# Antibody Fv against a BolA family protein from Alteromonadaceae

Target: MSINQTIQDMIINEITDAQVTVNNVGNGHFSLVVTAQAFVGKNMLAKHKLVLSAIAPLMTGPSAPVHAIDNLKTMLPTP

Starting design, numbered sequentially along each chain: VH: QVQLVQSGAEVKKPGASVKVSCKASGYTFTIHMISWVRQAPGQGLEWMGWILPAFGNTSYNQKLQGRVTMTTDTSTSTAYMELRSLRSDDTAVYYCARSKKGRRGAFAYWGQGTLVTVSS VL: DIVMTQSPDSLAVSLGERATINCKSSQSLYDSASGKQYLTWYQQKPGQPPKLLIYWGSTRASGVPDRFSGSGSGTDFTLTISSLQAEDVAVYYCQSHDWFSSTFGQGTKLEIK

The two are predicted to dock like this:
């Protein structure tokens, strides 16, 4: 399973019905776009914390595959 | 039908090592952390650490740092916990556990436990 | 590290009566981003692994009887058994957790009076 698929699956595991786009920019750096109903009523900091906490295990330890999230966009679903 | 099935009981001498296995089934092994928890006879639960099988990265209880190694074999969906330099106070039942989906650290699924006895 | 302290260490309660077990953490377990209390309760009977009872402070796990309830927030949490049954004799543990570590309380032994 690719790192991109693992990031996507772990976000969906924590944020039900999330739609996730993962761009691997190299050297353990990623950009994410996450769309979820769970973001309704939350400010940007809260939305970003939800996403980052879902993938925190991938950023833990000396051999962690995710070093940084360079760009994170959190979006509401379109009606 | 998540299942965690552990290896059998072990008897060891002080200074030896033990490696306990935990075979997982009924879910996507790679994206769910496996945690290890031990319980000395008549004592409470002690969290030992977790491993994420997809990449093998870990977080350990600092009290056990340097003596514990957690690994996985994704081809067999099996997690391992190795404890080195065993002492008599390492006598315990060792459990593997997995959290409920989306409920980080709420261990819904437990192995049956593996008794490790360390006696001189 | 978070310290989890349960009280009492043991209690005896008559069948059909209310049992109350308290758990205090050294730090708040509330996560403002998720809106959840990351406090979990387990039941453990001799010779068995622990059984998940309550997660997120107050949410009953599947198959857990209605007589079990969790309450509290922040640092102070309570497990209540509203009408004690004979099969509820066990040791009860609270647990705090985040993505990096986990800590159990020392346990509370519940007996029939």
């Amino acid at each position: 399973m690719s790192i991109n698929q693992t990031i996507q699956d772990m976000i969906i595991n924590e944020i039900t019905d999330a739609q996730v786009t993962v761009n691997n920019v190299g050297n353990g750096h990623f950009s994410l776009v996450v769309t979820a109903q769970a973001f309704v009523g939350k400010n940007m900091l809260a939305k970003h914390k939800l996403v980052l906490s879902a993938i925190a295990p991938l950023m833990t330890g000396p051999s962690a595959p995710v070093h940084a999230i360079d760009n994170l966009k959190t979006m509401l679903p379109t009606p | 039908q998540v299942q965690l099935v552990q290896s059998g009981a072990e008897v060891k001498k002080p200074g030896a090592s033990v490696k306990v296995s935990c075979k997982a089934s009924g879910y996507t092994f790679t994206i769910h952390m496996i945690s290890w928890v031990r319980q000395a006879p008549g004592q409470g639960l002690e969290w030992m650490g977790w491993i994420l099988p997809a990449f093998g990265n870990t977080s350990y209880n600092q009290k056990l740092q340097g003596r514990v190694t957690m690994t996985t074999d994704t081809s067999t969906s099996t997690a391992y916990m190795e404890l080195r330099s065993l002492r008599s106070d390492d006598t315990a039942v060792y459990y593997c556990a997995r959290s409920k989906k989306g409920r980080r650290g709420a261990f819904a699924y437990w192995g049956q436990g593996t008794l490790v006895t360390v006696s001189s | 590290d978070i310290v989890m302290t349960q009280s009492p260490d043991s209690l005896a309660v008559s069948l059909g009566e209310r049992a109350t077990i308290n758990c205090k953490s050294s730090q708040s377990l509330y996560d403002s981003a998720s809106g959840k209390q990351y406090l979990t309760w387990y039941q453990q009977k001799p010779g068995q692994p622990p059984k998940l009872l309550i997660y997120w402070g107050s949410t009953r796990a599947s198959g857990v009887p209605d007589r079990f309830s969790g309450s509290g927030s922040g640092t102070d949490f309570t497990l209540t058994i509203s009408s004690l049954q004979a099969e509820d004799v066990a040791v009860y543990y609270c647990q705090s957790h985040d993505w990096f570590s986990s800590t159990f309380g020392q346990g509370t032994k519940l007996e029939i009076k």

Every structure and outcome here comes from a computer prediction, not a measurement.

## The VH loops

Trial 1. When you put VH Ala54Leu + Phe55Met + Thr58Asp + Gly102Asn into the binder, predicted affinity falls sharply. Beforehand, VH Phe55 in CDR-H2 rests against target Ile3, Thr6, Leu58 and Pro65, while the other three only graze the surface. Methionine may fit this largely hydrophobic patch less well than a flat ring, but the variant cannot be placed reliably.

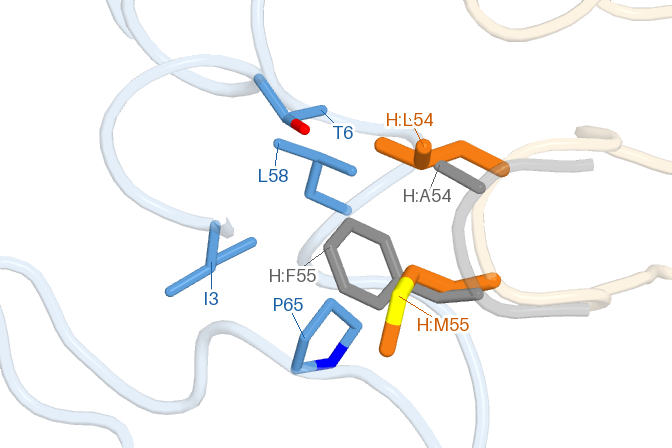
VH Phe55Met + Ala54Leu, with old side chains gray and new ones orange, beside target Ile3, Thr6, Leu58 and Pro65 in blue. Only one of the repeated predictions is pictured each time, with dashes for its possible hydrogen bonds; only those that persist from model to model count as bonds in the text.

Trial 2. The predicted outcome of VH Thr30Tyr + Met33Tyr + Asn57Gln + Lys101Tyr is a large loss of binding. Originally, VH Asn57 hydrogen-bonds to the backbone of target Pro57 and Thr60, and VH Met33 and Lys101 meet target Pro57 and Asn13, respectively. A longer amide and three bulky rings may spoil this fit, though no dependable structure shows how.

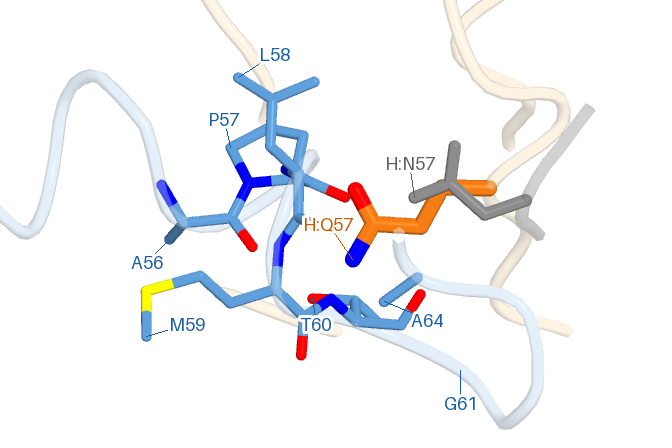
VH Asn57Gln, overlaid on the earlier pose, near target Pro57, Thr60 and Ala64.

Trial 3. Relative to the running best, still the starting design, VH Trp50Gln + Leu52Pro + Gly102Pro is predicted to bind far worse. VH Trp50 and Leu52 together cover target Met10, Pro57, Leu58 and Thr60. The substitutions remove hydrophobic bulk, and the prolines may distort CDR-H2 and CDR-H3; where the variant sits is uncertain.

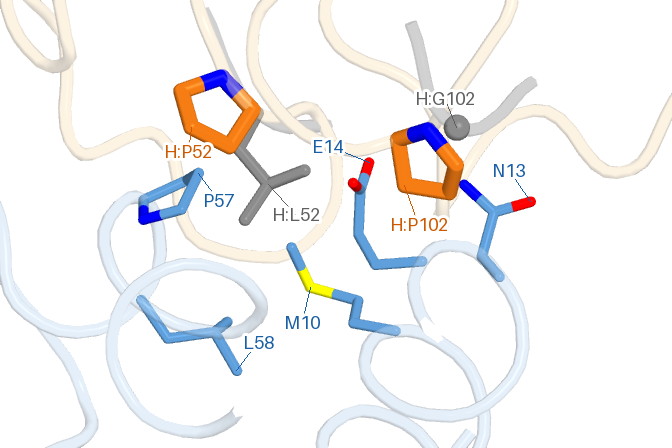
VH Gly102Pro + Leu52Pro, overlaid on the earlier pose, near target Met10, Asn13, Glu14, Pro57 and Leu58.

Trial 4. Given VH His32Asn + Met33Pro + VL Ser32Asp, the model expects improved binding, and all three carry forward. The new residues do little directly: both CDR-H1 positions lose their target contacts, and VL Asp32 just brushes target Lys49. Elsewhere, the VH Gly102 backbone gains a hydrogen bond to target Glu14, and VH Arg104 gains one to target Ser53. The benefit may therefore come from how CDR-H3 settles.

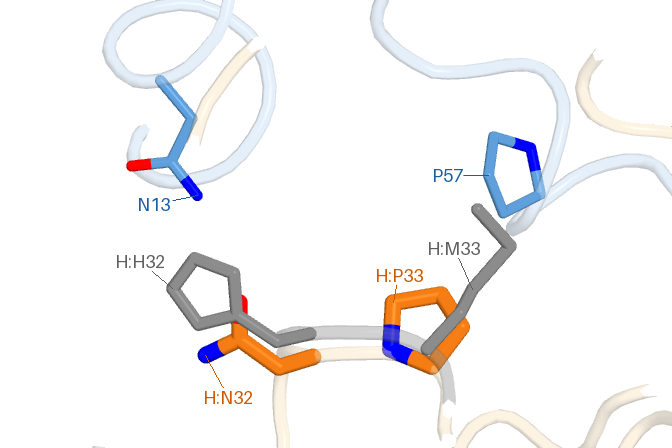
VH Met33Pro + His32Asn near target Asn13 and Pro57.

## CDR-H2 and CDR-H1

Trial 5. With VH Phe55Tyr + Asn57Ser + Thr58Gln in the binder, predicted affinity falls. VH Tyr55 hydrogen-bonds to the backbone of target Met1 and Ile3 but leaves target Leu58. The shorter VH Ser57 keeps the bond to target Pro57 while losing target Thr60, Ser63 and Ala64. The new bonds apparently do not repay these losses.

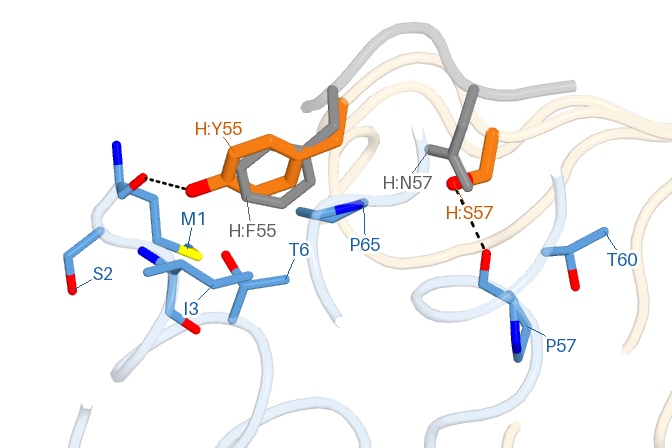
VH Phe55Tyr + Asn57Ser near target Met1, Ile3, Pro57 and Thr60.

Trial 6. The computed outcome of VH Ile31Val + Leu52Tyr + Phe55Pro is a steep loss of binding. VH Pro55 no longer reaches target Ile3 and Thr6, VH Tyr52 trades target Leu58 for Met10, and VH Val31 scarcely meets target Asp9. Poorer coverage of the hydrophobic patch is a plausible cause.

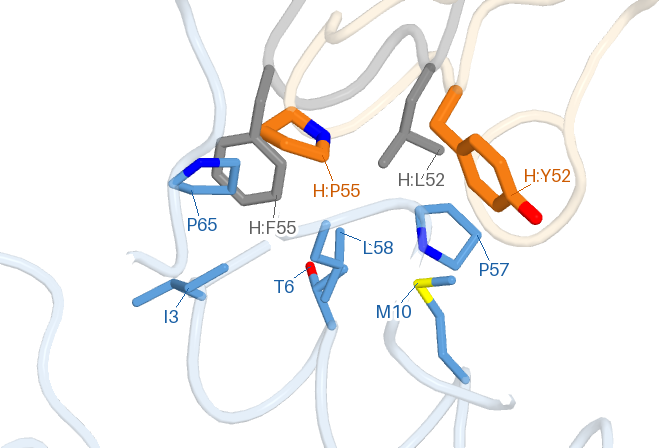
VH Phe55Pro + Leu52Tyr near target Ile3, Thr6, Met10 and Leu58.

Trial 7. Against the running best, VH Ile31Val + Asn57Gly + VL Tyr30Asp + Tyr38Leu is expected to bind much worse. This time VH Val31 lies against target Thr6, Asp9 and Met10. However, VH Gly57 has no amide to bond with the target backbone, and VH Phe55 slips off target Leu58. Neither VL position holds a stable contact before or after, so any effect there is presumably indirect.

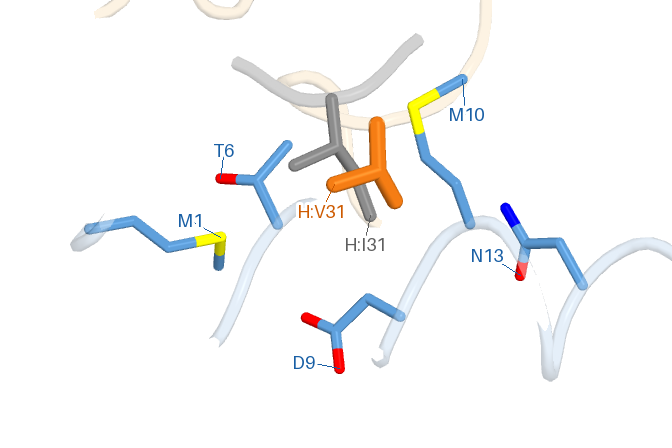
VH Ile31Val near target Thr6, Asp9 and Met10.

## CDR-H3 and its neighbors

Trial 8. Given VH Lys101Gln + VL Ala33Gln + Ser34Ile, expected binding is essentially unaltered, and the running best stays. VH Gln101 sits more loosely against target Asn13 than the lysine does. In CDR-L1, VL Gln33 loses the backbone hydrogen bond to target Lys42 but reaches target Leu45, and VL Ile34 meets target Lys49. Gains and losses may cancel.

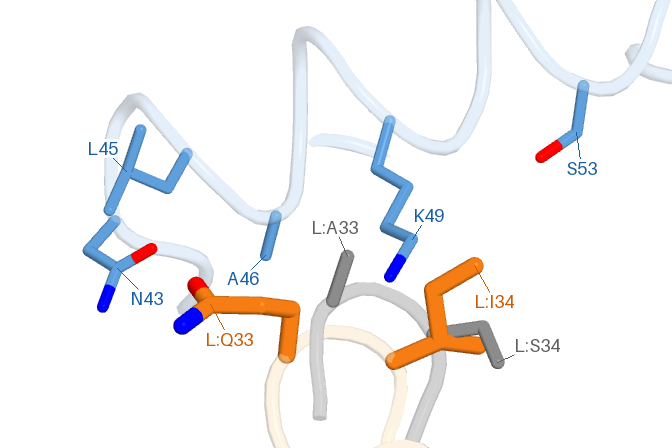
VL Ala33Gln + Ser34Ile near target Leu45 and Lys49, with the old binder overlaid on the new pose.

Trial 9. When VH Ile31Phe + Thr58Lys + Gly102Leu go into the binder, predicted affinity drops steeply. VH Phe31 extends from target Asp9 to Met10 and Asn13, and VH Lys58 remains peripheral. VH Leu102 loses the backbone hydrogen bond to target Glu14. Glycine may allow a loop shape that leucine resists, but the contacts hardly explain so large a drop.

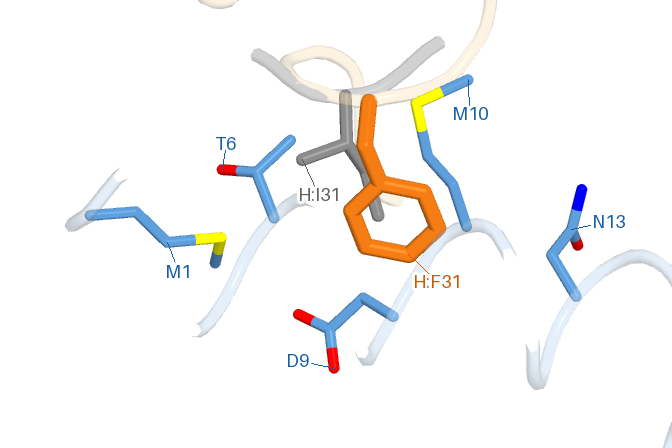
VH Ile31Phe near target Asp9, Met10 and Asn13.

Trial 10. The predicted outcome of VH Arg103Gln + VL Gln37Arg + Tyr38Lys is a gain in binding, making this the running best. VH Gln103, like the arginine, only skims target Glu14, and neither VL position engages the target steadily. The gain may come through neighbors: VH Gly102 forms a backbone-to-backbone hydrogen bond with target Asn13, while VH Arg104 settles against target Glu14 and moves its hydrogen bond to the backbone of target Ser53.

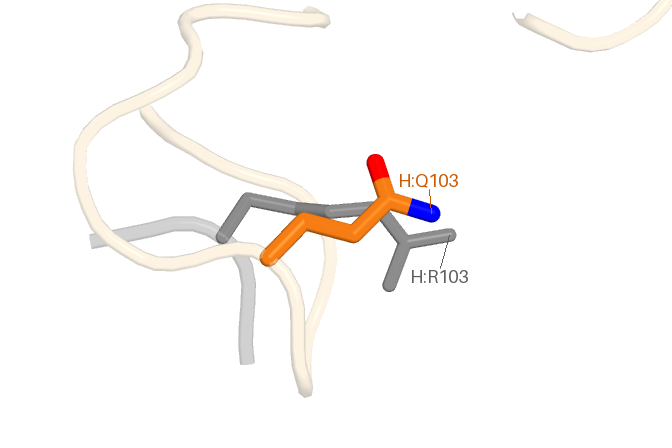
VH Arg103Gln, with no target residue close enough to draw.

## CDR-H2 and CDR-L1

Trial 11. Relative to the running best, VH Phe55Tyr + Ser59His + VL Ser34Tyr is predicted to bind about the same and is not kept. VH Tyr55 preserves the ring's contacts and hydrogen-bonds to target Thr6. VH His59 and VL Tyr34 lean on target Thr60 and Leu50, respectively, but VH Gly102 loses its bond to target Asn13. Tyrosine thus seems tolerable at VH 55, suggesting that its companions contribute to the loss in trial 5.

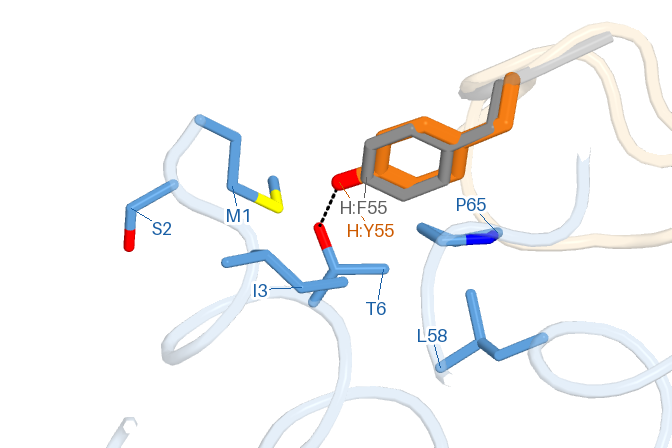
VH Phe55Tyr near target Ile3, Thr6, Leu58 and Pro65.

Trial 12. Given VH Asn32Gly + Leu52Ile + Phe55Trp + VL Ser34Phe, the model expects greatly diminished binding. VH Gly32 gives up the hydrogen bond that asparagine by now makes to target Asn13. VH Ile52 loses target Met10 and Leu58, and VH Trp55 loses target Thr6 and Leu58, although VL Phe34 gains packing against target Leu50. Shape seems to matter in CDR-H2 as well as hydrophobicity.

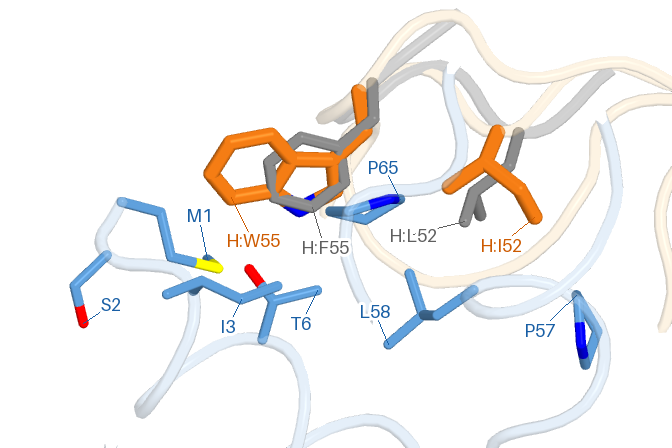
VH Phe55Trp + Leu52Ile near target Ile3, Thr6, Pro57 and Leu58.

Trial 13. Putting VH Leu52Ile + Asn57Ile + VL Asp31Gly into the binder lowers predicted affinity. VH Ile52 again holds only target Pro57. VH Ile57 lies against target Pro57 and Leu58, but its side chain cannot hydrogen-bond, which may leave the target backbone without a polar partner. VL 31 has no lasting contact either way.

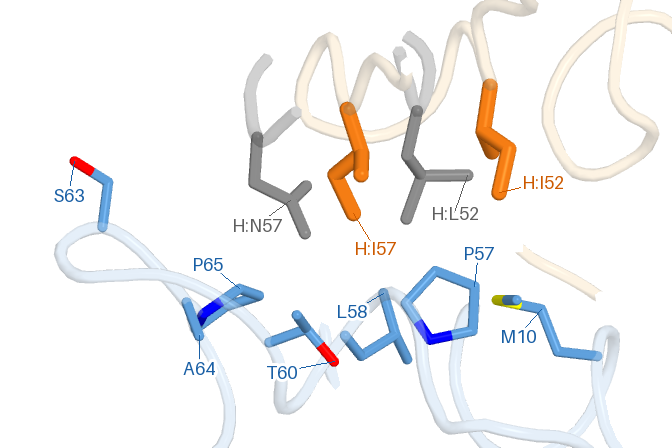
VH Asn57Ile + Leu52Ile near target Met10, Pro57, Leu58 and Thr60.

## CDR-H3 and CDR-L1

Trial 14. The modelled outcome of VH Thr30Val + Lys101Arg + Gly102Leu + VL Ser34Asn is a loss of binding. VH Val30 meets target Met1, VH Arg101 stays on target Asn13, and VL Asn34 drops the serine's faint contacts. VH Leu102 keeps the bond to target Glu14 but loses the one to Asn13, again suggesting that glycine suits this loop.

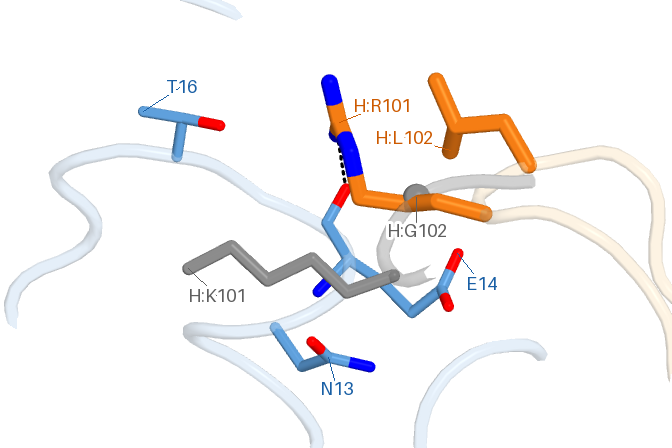
VH Lys101Arg + Gly102Leu near target Asn13, Glu14 and Thr16.

Trial 15. Relative to the running best, VH Ser99Lys + VL Asp32Ser + Ala33Phe + His97Asn is predicted to bind better and carries forward. VL Phe33 retains the backbone bond to target Lys42 and spreads over target Ala38, Phe39, Lys42, Ala46, Lys47 and Leu50, where nonpolar side chains and lysine stems suit a ring. This plausibly outweighs the salt bridge to target Lys49 lost as VL 32 reverts to serine. VH Lys99 and VL Asn97 lack stable contacts but could help indirectly, since CDR-H3 also rearranges its bonds.

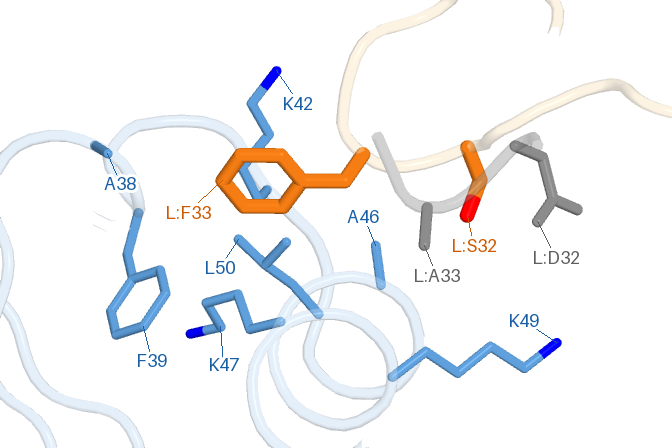
VL Ala33Phe + Asp32Ser near target Phe39, Lys42, Ala46, Lys49 and Leu50.

Trial 16. Given VH Phe55Trp + Gly56Arg + Lys101Tyr + Arg104Gln, expected binding is sharply diminished. Neutral VH Gln104 forfeits the arginine's salt bridge to target Glu14 and its packing against target Leu50 and Ser53. VH Tyr101 loses a hydrogen bond to target Thr16, VH Trp55 trades target Thr6 for Ser2, and VH Arg56 only grazes target Ser63. The lost charge pair is a likely contributor.

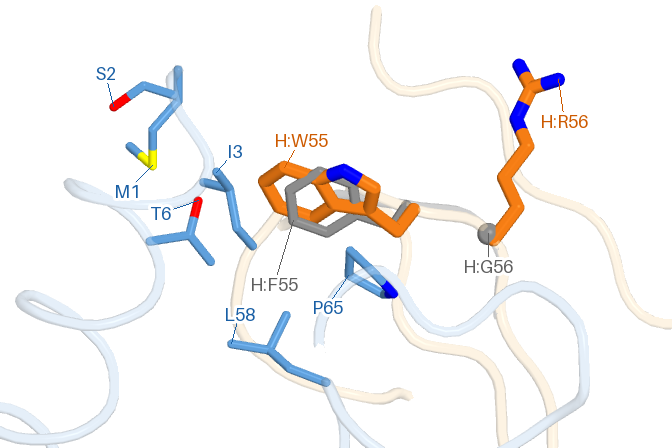
VH Phe55Trp + Gly56Arg near target Ser2, Ile3, Thr6 and Leu58.

## The whole interface

The best design comes from trial 15 and is predicted to bind far better than the start. It carries VH His32Asn + Met33Pro + Ser99Lys + Arg103Gln and VL Ala33Phe + Gln37Arg + Tyr38Lys + His97Asn.

Sequence: VH: QVQLVQSGAEVKKPGASVKVSCKASGYTFTINPISWVRQAPGQGLEWMGWILPAFGNTSYNQKLQGRVTMTTDTSTSTAYMELRSLRSDDTAVYYCARKKKGQRGAFAYWGQGTLVTVSS VL: DIVMTQSPDSLAVSLGERATINCKSSQSLYDSFSGKRKLTWYQQKPGQPPKLLIYWGSTRASGVPDRFSGSGSGTDFTLTISSLQAEDVAVYYCQSNDWFSSTFGQGTKLEIK

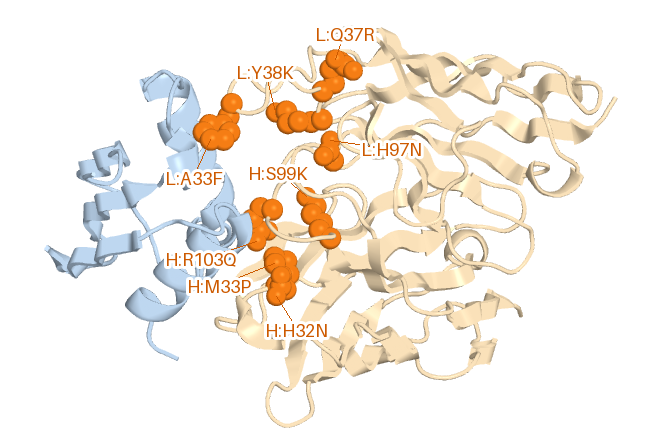
The final complex, with the target pale blue, the binder pale orange and side chains that differ from the start as orange spheres.

Because substitutions come in groups, preferences at single positions are inferences. In CDR-H2, the predictions favor hydrophobic VH Trp50, Leu52 and Phe55 (or perhaps tyrosine at 55) over target Ile3, Met10, Pro57, Leu58 and Pro65, with the VH Asn57 amide bonding to the target backbone. Around target Asn13 and Glu14, they favor polar VH Asn32 and Gln103, flexible VH Gly102 and positive VH Arg104. At VL 33, they favor an aromatic ring against target Phe39, Ala46 and Leu50.

The predictions argue against replacing VH Ile31, Leu52, Asn57 or Gly102, and against methionine, proline or tryptophan at VH 55. Extra contacts do not appear to pay when they cost this central packing or the hydrogen bonds beside it.